Researcher: The target is peptide deformylase from Actinomarinicola tropica.

Target sequence: MLPAPVLSTRAEEVTAFGAESRALADDLLDTMRASAHSVGIAAPQIGVGLRAFALDVTGHKKADSCHGEVVLFNPEVVLATGRDVGREGCMSVPDLTGDVARRTHVVVRGLDPDGVERVLECNAFEARAVQHEIDHLDGHLFLDRVVAADRVFPRRVYR

Starting minibinder: DESFYRRMLRIALDLYREARRKYERAEREGSVSEEELERMREHLREMREPLIEIARKYGLEEMLQ

Here is the predicted structure of the unmutated complex.
């Protein structure tokens, strides 16, 4: 069960790295792997109010950059350029999709589960996915970012 | 949890109502074809149906006003 306050508020930074951060990373990866259509998952979506997400765009038709399976803590977008509109949905909003504008090239800094710094240059679909997951950490849904009110659609088109 | 679904439904209903106002303006001003008006009406129905189902599922029908 996903607690609604966790998804609606800004998640807290992780300050200690060890067994607990590695356990959280494992939980995120397990949840992501169990979903047939998910390329990412943020900790608030599994009820944890911490700034962490997992991502893997491997094999996605629209992916250009791909860092494989990644878990990132305390992520920060340090550079963003470009703009493109694309359809988004997520497991926390099962009945709707919408057209969302995202930056097409981003550089993201964060920490891996062991607290080691990572810097990821993402473009195309991977950049979209990373920004989507970071939004969850800030308490936002893709619905908050649709480009126009009439660009929201029933998910049945994607089933 | 009810708090999450209430927030999600509020956002989605606000988007629906904005789309409905856009349709009503287009109809009133005659700024688009009758075929486009029909397409907009169909889209509004498609947007609204899942919101009704969400409201019923989580006991939030009062928000459908």
């Amino acid at each position: 069960m996903l607690p609604a306050p966790v998804l609606s508020t800004r998640a807290e930074e992780v300050t200690a790295f060890g067994a607990e951060s590695r356990a959280l990373a494992d939980d995120l990866l397990d949840t992501m792997r169990a979903s047939a259509h998910s390329v990412g998952i943020a900790a608030p979506q599994i009820g944890v109010g911490l700034r962490a997400f997992a991502l893997d765009v491997t094999g996605h038709k629209k992916a250009d950059s791909c860092h494989g399976e990644v878990v990132l803590f305390n992520p920060e977008v340090v550079l963003a350029t470009g703009r493109d509109v694309g359809r988004e949905g997520c497991m926390s909003v099962p009945d709707l999709t919408g057209d969302v504008a995202r930056r097409t090239h981003v550089v993201v800094r964060g920490l891996d589960p062991d607290g080691v710094e990572r810097v990821l240059e993402c473009n195309a679909f991977e950049a979209r996915a990373v920004q989507h997951e970071i939004d969850h950490l800030d308490g936002h849904l893709f619905l908050d970012r649709v480009v126009a009110a009439d660009r929201v659609f029933p998910r049945r088109v994607y089933r | 949890d009810e708090s999450f679904y209430r927030r999600m439904l509020r956002i989605a209903l606000d988007l629906y109502r904005e789309a409905r106002r856009k349709y009503e303006r287009a109809e009133r001003e005659g700024s688009v074809s009758e075929e486009e008006l029909e397409r907009m009406r169909e889209h509004l129905r498609e947007m609204r149906e899942p919101l009704i189902e969400i409201a019923r599922k989580y006991g939030l029908e009062e928000m459908l006003q």

Modeller: All the structures and outcomes here are computed, so they are plausible predictions that no measurement has confirmed.

Researcher: What does A12I do, in the binder's first helix?

Modeller: It underperforms the starting design in silico. Neither sequence settles into a reliable position on the target, so contacts cannot explain the difference. The starting design remains the incumbent.

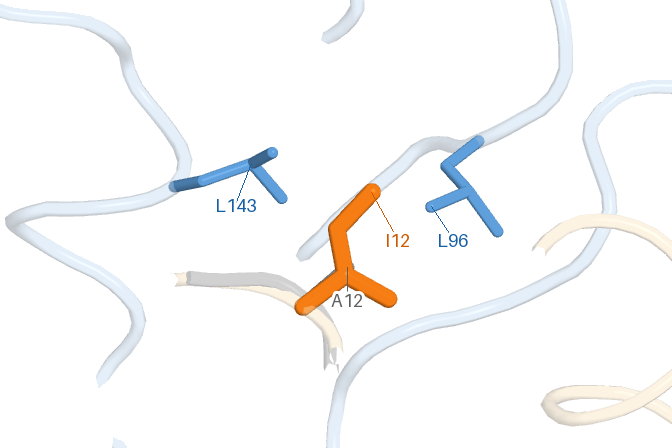
A12I beside target L96 and L143, with the old side chain gray, the new one orange and target residues blue. Each close-up shows one of several predicted models, with close polar atoms joined by dashes; the text goes by what most predictions agree on, which may be fewer bonds.

Researcher: And L15V, in the same helix?

Modeller: It is predicted to be harmful and is dropped. Valine is shorter and less suited to helices than leucine, but with the placement still uncertain, the cause is unclear.

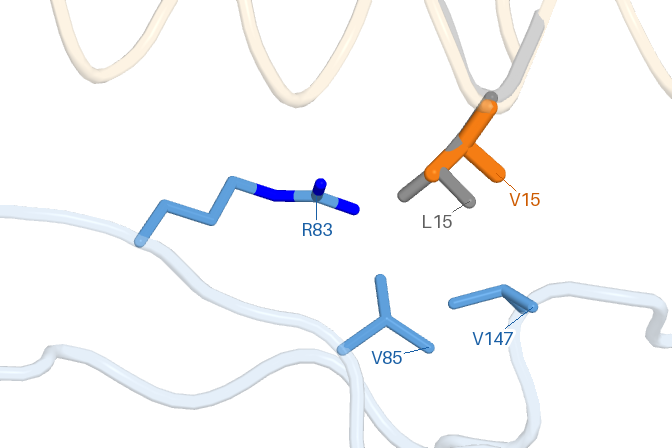
L15V with target R83, V85 and V147, the old binder superimposed on the new pose.

Researcher: What about F4Y in the first helix, with E62D in a loop?

Modeller: The pair is expected to help, and this variant becomes the incumbent. The binder now has a well-defined position. Its Y4 rests against target A4, L7, S92 and L141 and hydrogen bonds to the S92 backbone, while its D62 makes no lasting contact. Tyrosine adds a hydroxyl to the aromatic ring, making it the likelier contributor, though the two mutations are not separated.

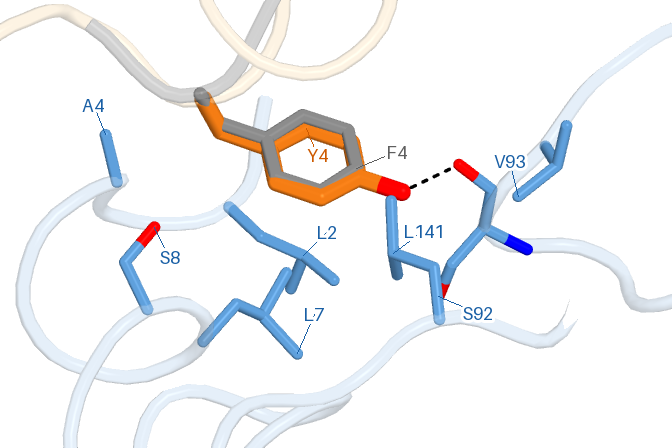
F4Y among target L2, A4, L7, S8, S92, V93 and L141.

Researcher: How does H43M fare, in the second helix?

Modeller: It is predicted to weaken binding sharply, so H43 stays. The histidine lies against target F153 and hydrogen bonds to the backbone of target V152. Methionine offers neither a ring nor a comparable polar group, which may be why the binder loses its defined position.

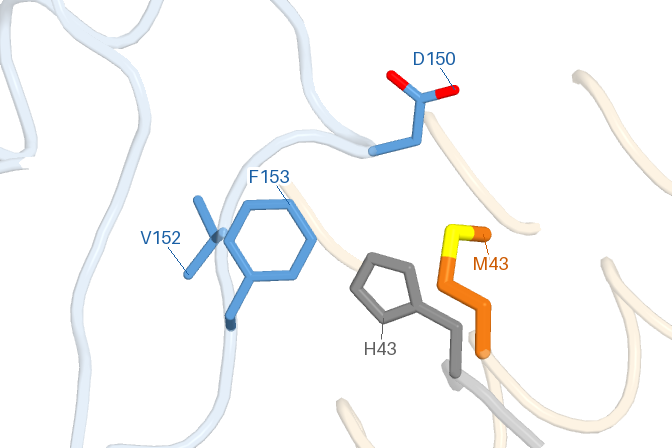
H43M near target D150, V152 and F153.

Researcher: What happens with P50V, further along that helix?

Modeller: It outperforms the incumbent by a wide margin in silico and replaces it. Proline touches target L96, whereas valine reaches both L96 and P154. Binder M47 also gains contact with target F153 and P154, and binder I54 with target D95. Binder E46 leaves target P154, and binder E53 no longer sits near the like charge of target D95. Proline disrupts a helix's backbone hydrogen bonding, so removing it probably lets this whole stretch seat better.

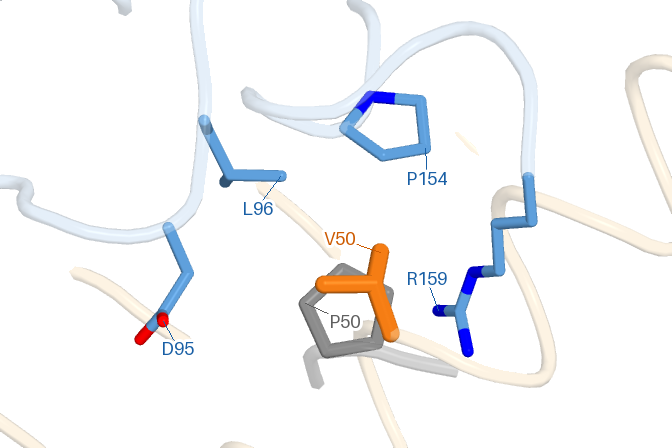
P50V with target D95, L96, P154 and R159.

Researcher: What about A19G, in the first helix?

Modeller: It is expected to hurt badly and is discarded. Alanine nestles against target A149 and D150, but glycine only grazes A149, and the salt bridge from binder K22 to target D150 disappears. Losing the methyl group likely costs both packing and helix stability.

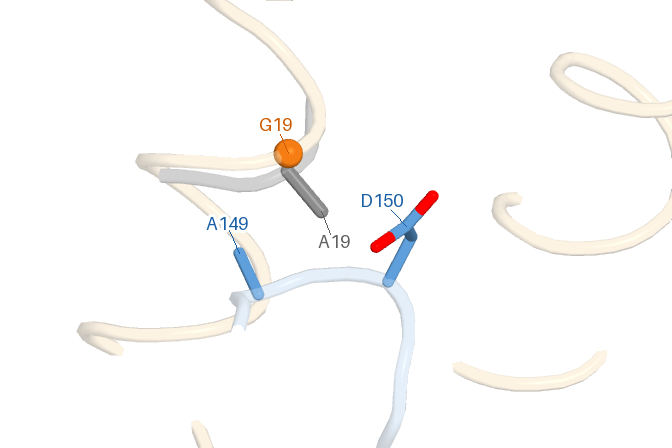
A19G opposite target A149 and D150.

Researcher: And R20K together with K22R?

Modeller: This variant underperforms in silico, leaving the incumbent in place. Both first-helix mutations keep a positive charge. Binder position 20 has no persistent target contact either way, and R22 pairs with target D150 as K22 does, so the contacts do not explain the loss.

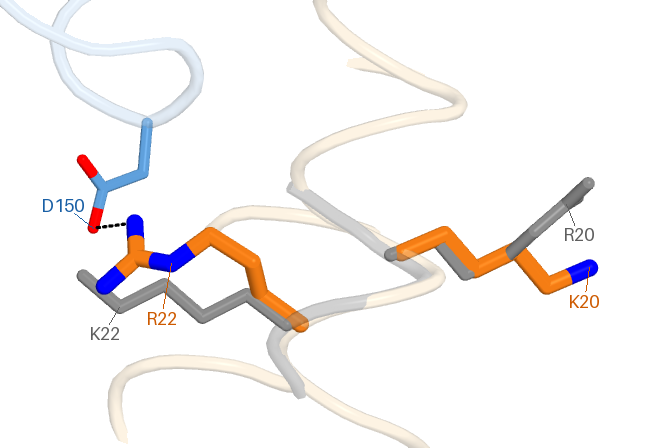
R20K and K22R, shown with target D150.

Researcher: What does L15V do on this incumbent, combined with E49D in the second helix?

Modeller: The combination is predicted to be very harmful and is rejected. Binder L15 lies against target V146 and A149, while E49 has no stable partner on the target. The variant can no longer be placed reliably. Shortening the leucine may leave a hydrophobic gap, but aspartate also favors helices less than glutamate, so either mutation could contribute.

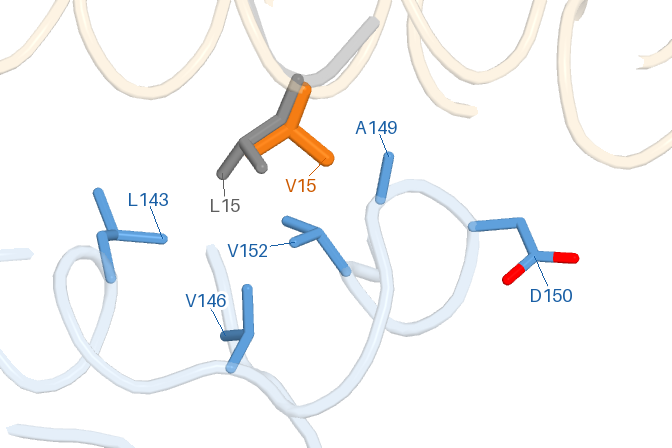
L15V with target L143, V146, A149, D150 and V152, the variant superimposed on the earlier design's pose.

Researcher: How about A19F?

Modeller: It is predicted to strengthen binding, giving a new incumbent that carries F4Y, E62D, P50V and A19F. Phenylalanine meets the same target residues as alanine, A149 and D150. Its broad ring presumably covers more of that target loop.

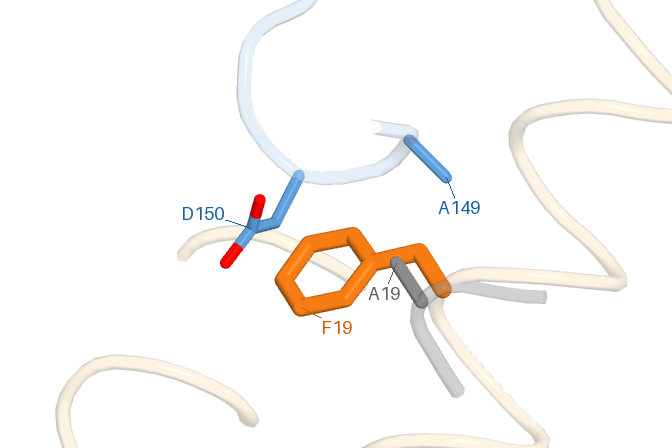
A19F against target A149 and D150.

Researcher: And its neighbor, E18I?

Modeller: That mutation is expected to hurt, so E18 stays. Both side chains touch target A149. Elsewhere, binder Y4 gains contact with target A4, and binder E46 gains contact with target V157 and a salt bridge to R159. However, binder R7 loses its hydrogen bond to the backbone of target G139. The gains may not offset that loss, or this spot may simply prefer a polar residue.

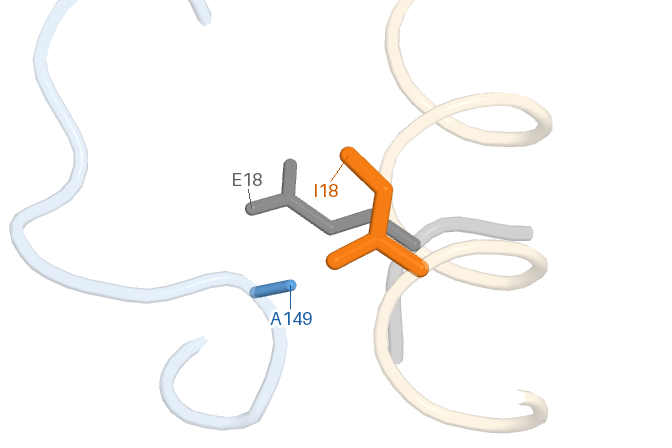
E18I beside target A149.

Researcher: What comes of M47K, in the second helix?

Modeller: It underperforms severely in silico and is not kept. Binder M47 fits among target L96, V152, F153 and P154, and with lysine the binder has no dependable position. Burying a charge in that hydrophobic patch is probably too costly.

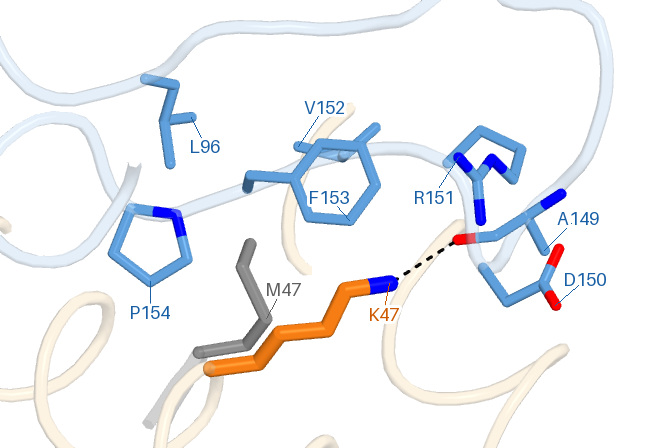
M47K with target L96, A149, D150, R151, V152, F153 and P154.

Researcher: What about F19A with R20K?

Modeller: Together they are predicted to be harmful, and the incumbent stands. Binder A19 still touches target A149 and D150, and position 20 stays off the interface. The result fits the earlier preference for phenylalanine over alanine, though R20K may play a part.

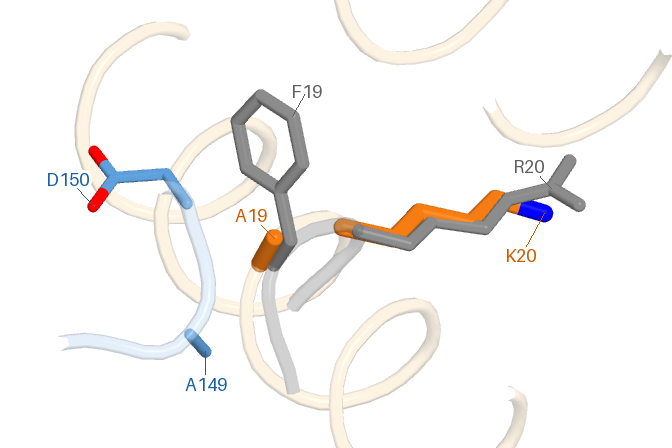
F19A and R20K, shown with target A149 and D150.

Researcher: How does Y4V compare?

Modeller: It is predicted to weaken binding, so Y4 is retained. In the incumbent, tyrosine spans target P5, L7, S92 and L141 and hydrogen bonds to the S92 backbone. Valine keeps only the L7 contact, suggesting that this site rewards the ring's reach, the hydroxyl, or both.

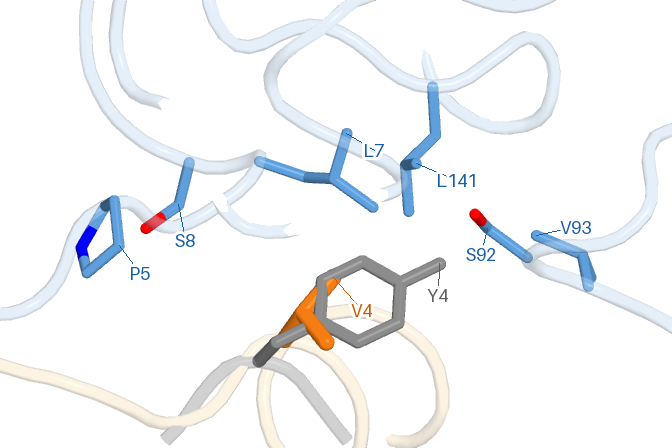
Y4V among target P5, L7, S8, S92, V93 and L141.

Researcher: And E18L?

Modeller: It underperforms the incumbent in silico and is set aside. Leucine merely brushes target A149, which glutamate rests against, and binder M47 loses contact with target L96. As with isoleucine, a more hydrophobic side chain brings no predicted benefit here.

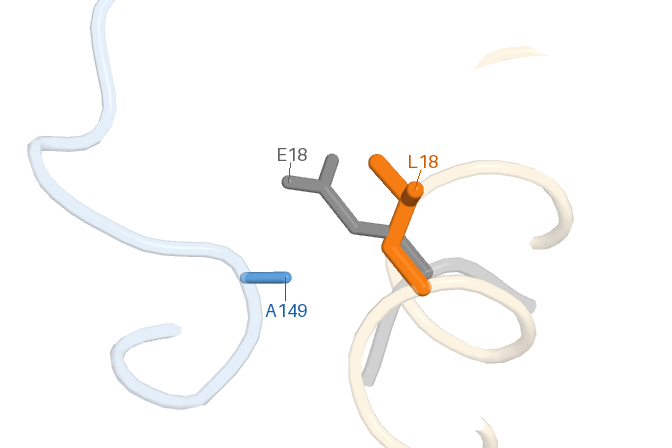
E18L next to target A149.

Researcher: What does D1R do, at the binder's N-terminus?

Modeller: It is predicted to be harmless but no improvement, so D1 remains. Aspartate only skims target A4 and P5, and arginine finds no lasting partner. This end is probably too loosely engaged for a charge reversal to matter.

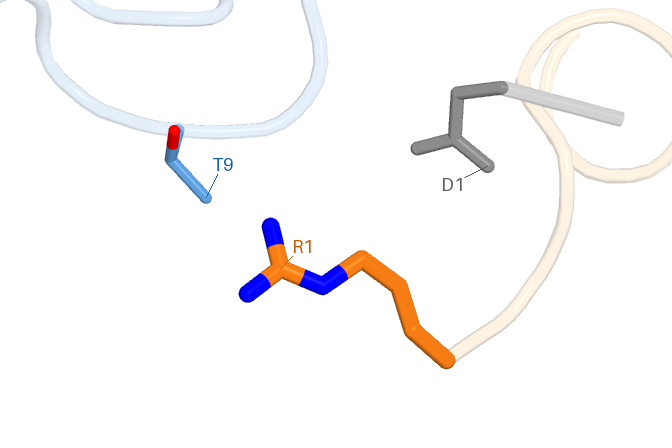
D1R with target T9, the old binder superimposed on the new pose.

Researcher: What about A12V and F19D together?

Modeller: They are expected to hurt a great deal, and neither is kept. Binder V12 sits more fully against target L96 and L143 than alanine does. Binder D19 still touches target A149 and D150, but puts a negative charge beside that aspartate. Binder K22 loses its salt bridge to D150, and binder M47 its contact with target L96. Repulsion is a plausible cause, although A12V cannot be cleared.

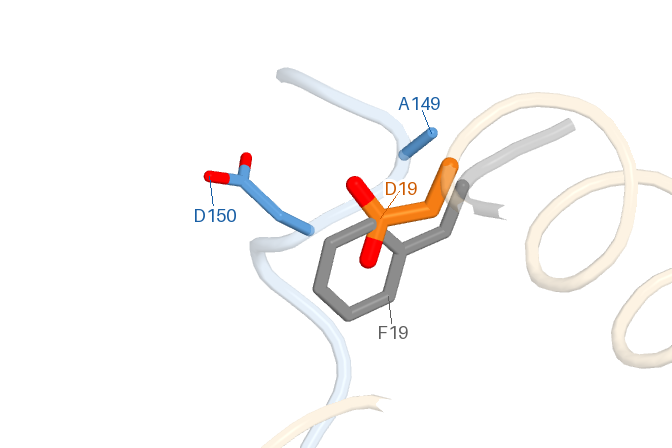
F19D facing target A149 and D150.

Researcher: How does E46S fare, in the second helix?

Modeller: It is predicted to be about neutral, and the incumbent keeps E46. The glutamate's salt bridge to target R156 gives way to a glancing serine contact with target P154, and binder K57 loses its salt bridge to target D95. Those pairs seem to add little, perhaps because water competes for exposed charges.

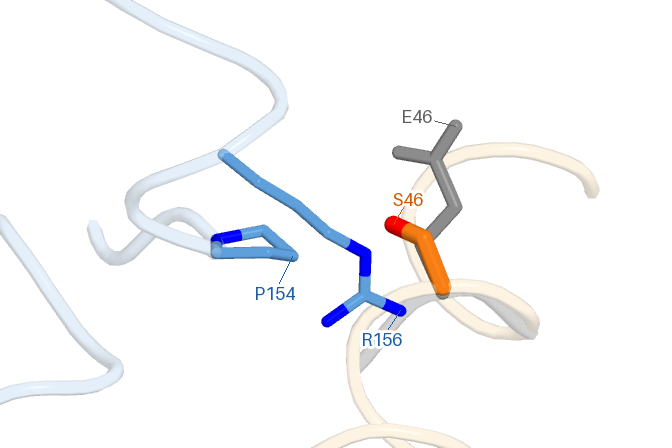
E46S near target P154 and R156.

Researcher: And F19A with K22R?

Modeller: This variant falls far behind in silico and is discarded. Binder A19 still meets target A149 and D150, and R22 preserves the salt bridge to D150. Losing the ring likely contributes, and K22R appears in an earlier underperforming pair, but the contacts do not account for so large a drop.

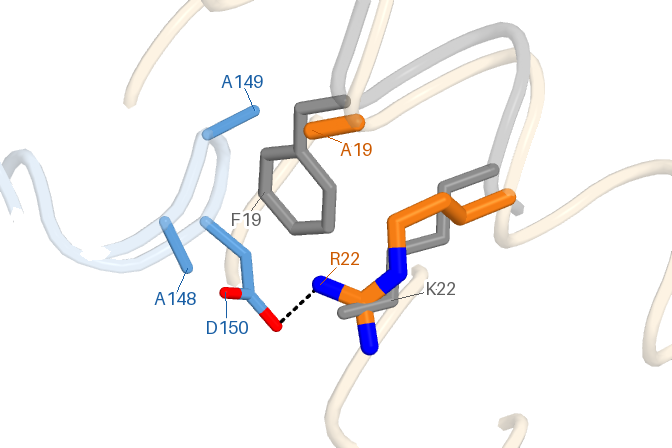
F19A and K22R with target A148, A149 and D150.

Researcher: What about E18L with F19M?

Modeller: The pair is predicted to weaken binding greatly, so the incumbent holds. Binder L18 touches target A149, while M19 keeps target D150 but loses A149. Binder E46 gains contact with target P154. E18L alone is less damaging, which suggests that flexible methionine is a poor substitute for the ring.

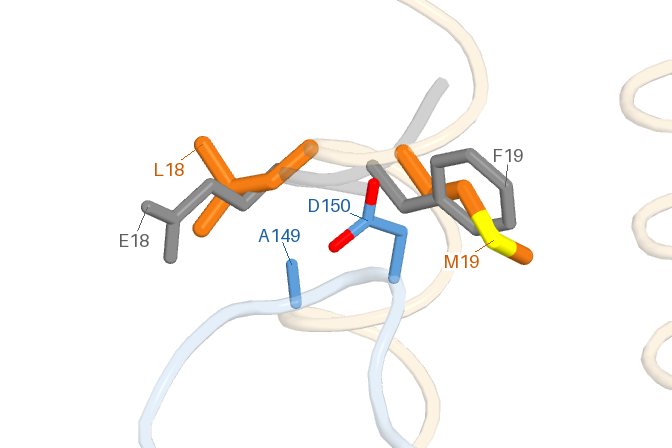
E18L and F19M beside target A149 and D150.

Researcher: Which design comes out best overall?

Modeller: The one carrying F4Y, A19F, P50V and E62D. It far outperforms the starting design in silico, and its interface is predicted with confidence.

Final sequence: DESYYRRMLRIALDLYREFRRKYERAEREGSVSEEELERMREHLREMREVLIEIARKYGLEDMLQ

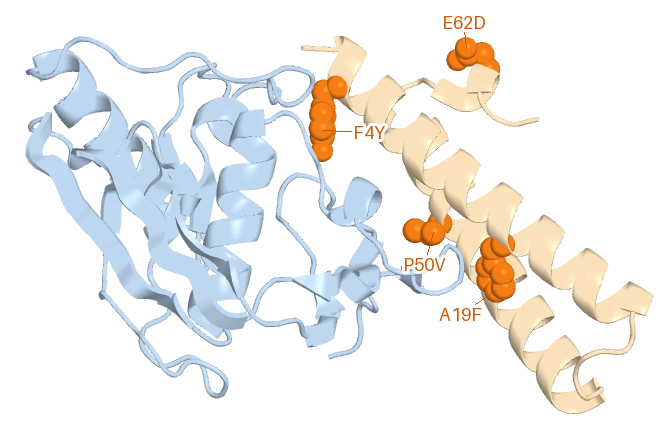
The final complex, with the target pale blue, the binder pale orange and side chains that differ from the start as orange spheres.

Researcher: What does this target want from a binder?

Modeller: The predictions favor two helices presenting hydrophobic side chains to the target's loops and strands, supported by hydrogen bonds to its backbone.

On the binder's first helix, they favor tyrosine at position 4, near target L7, S92 and L141, and phenylalanine at 19, over target A149 and D150. Between them, binder M8, I11 and L15 cover the hydrophobic surface around target L143, though M8 and I11 are never varied. Binder R7, also unvaried, engages the target's G139 backbone and D144. Glutamate is preferred at 18, and K22 supplies a positive partner for target D150.

On the second helix, they favor histidine at 43 for the target's V152 backbone and F153, methionine at 47 in the patch formed by target L96, V152, F153 and P154, and valine over proline at 50. Binder D1 and E46 look replaceable.

The predictions argue against a charge at binder position 47, methionine at 43, valine at 4, isoleucine or leucine at 18, and glycine at 19. With less certainty, they also disfavor shortening L15 or placing an acidic residue at 19, next to target D150.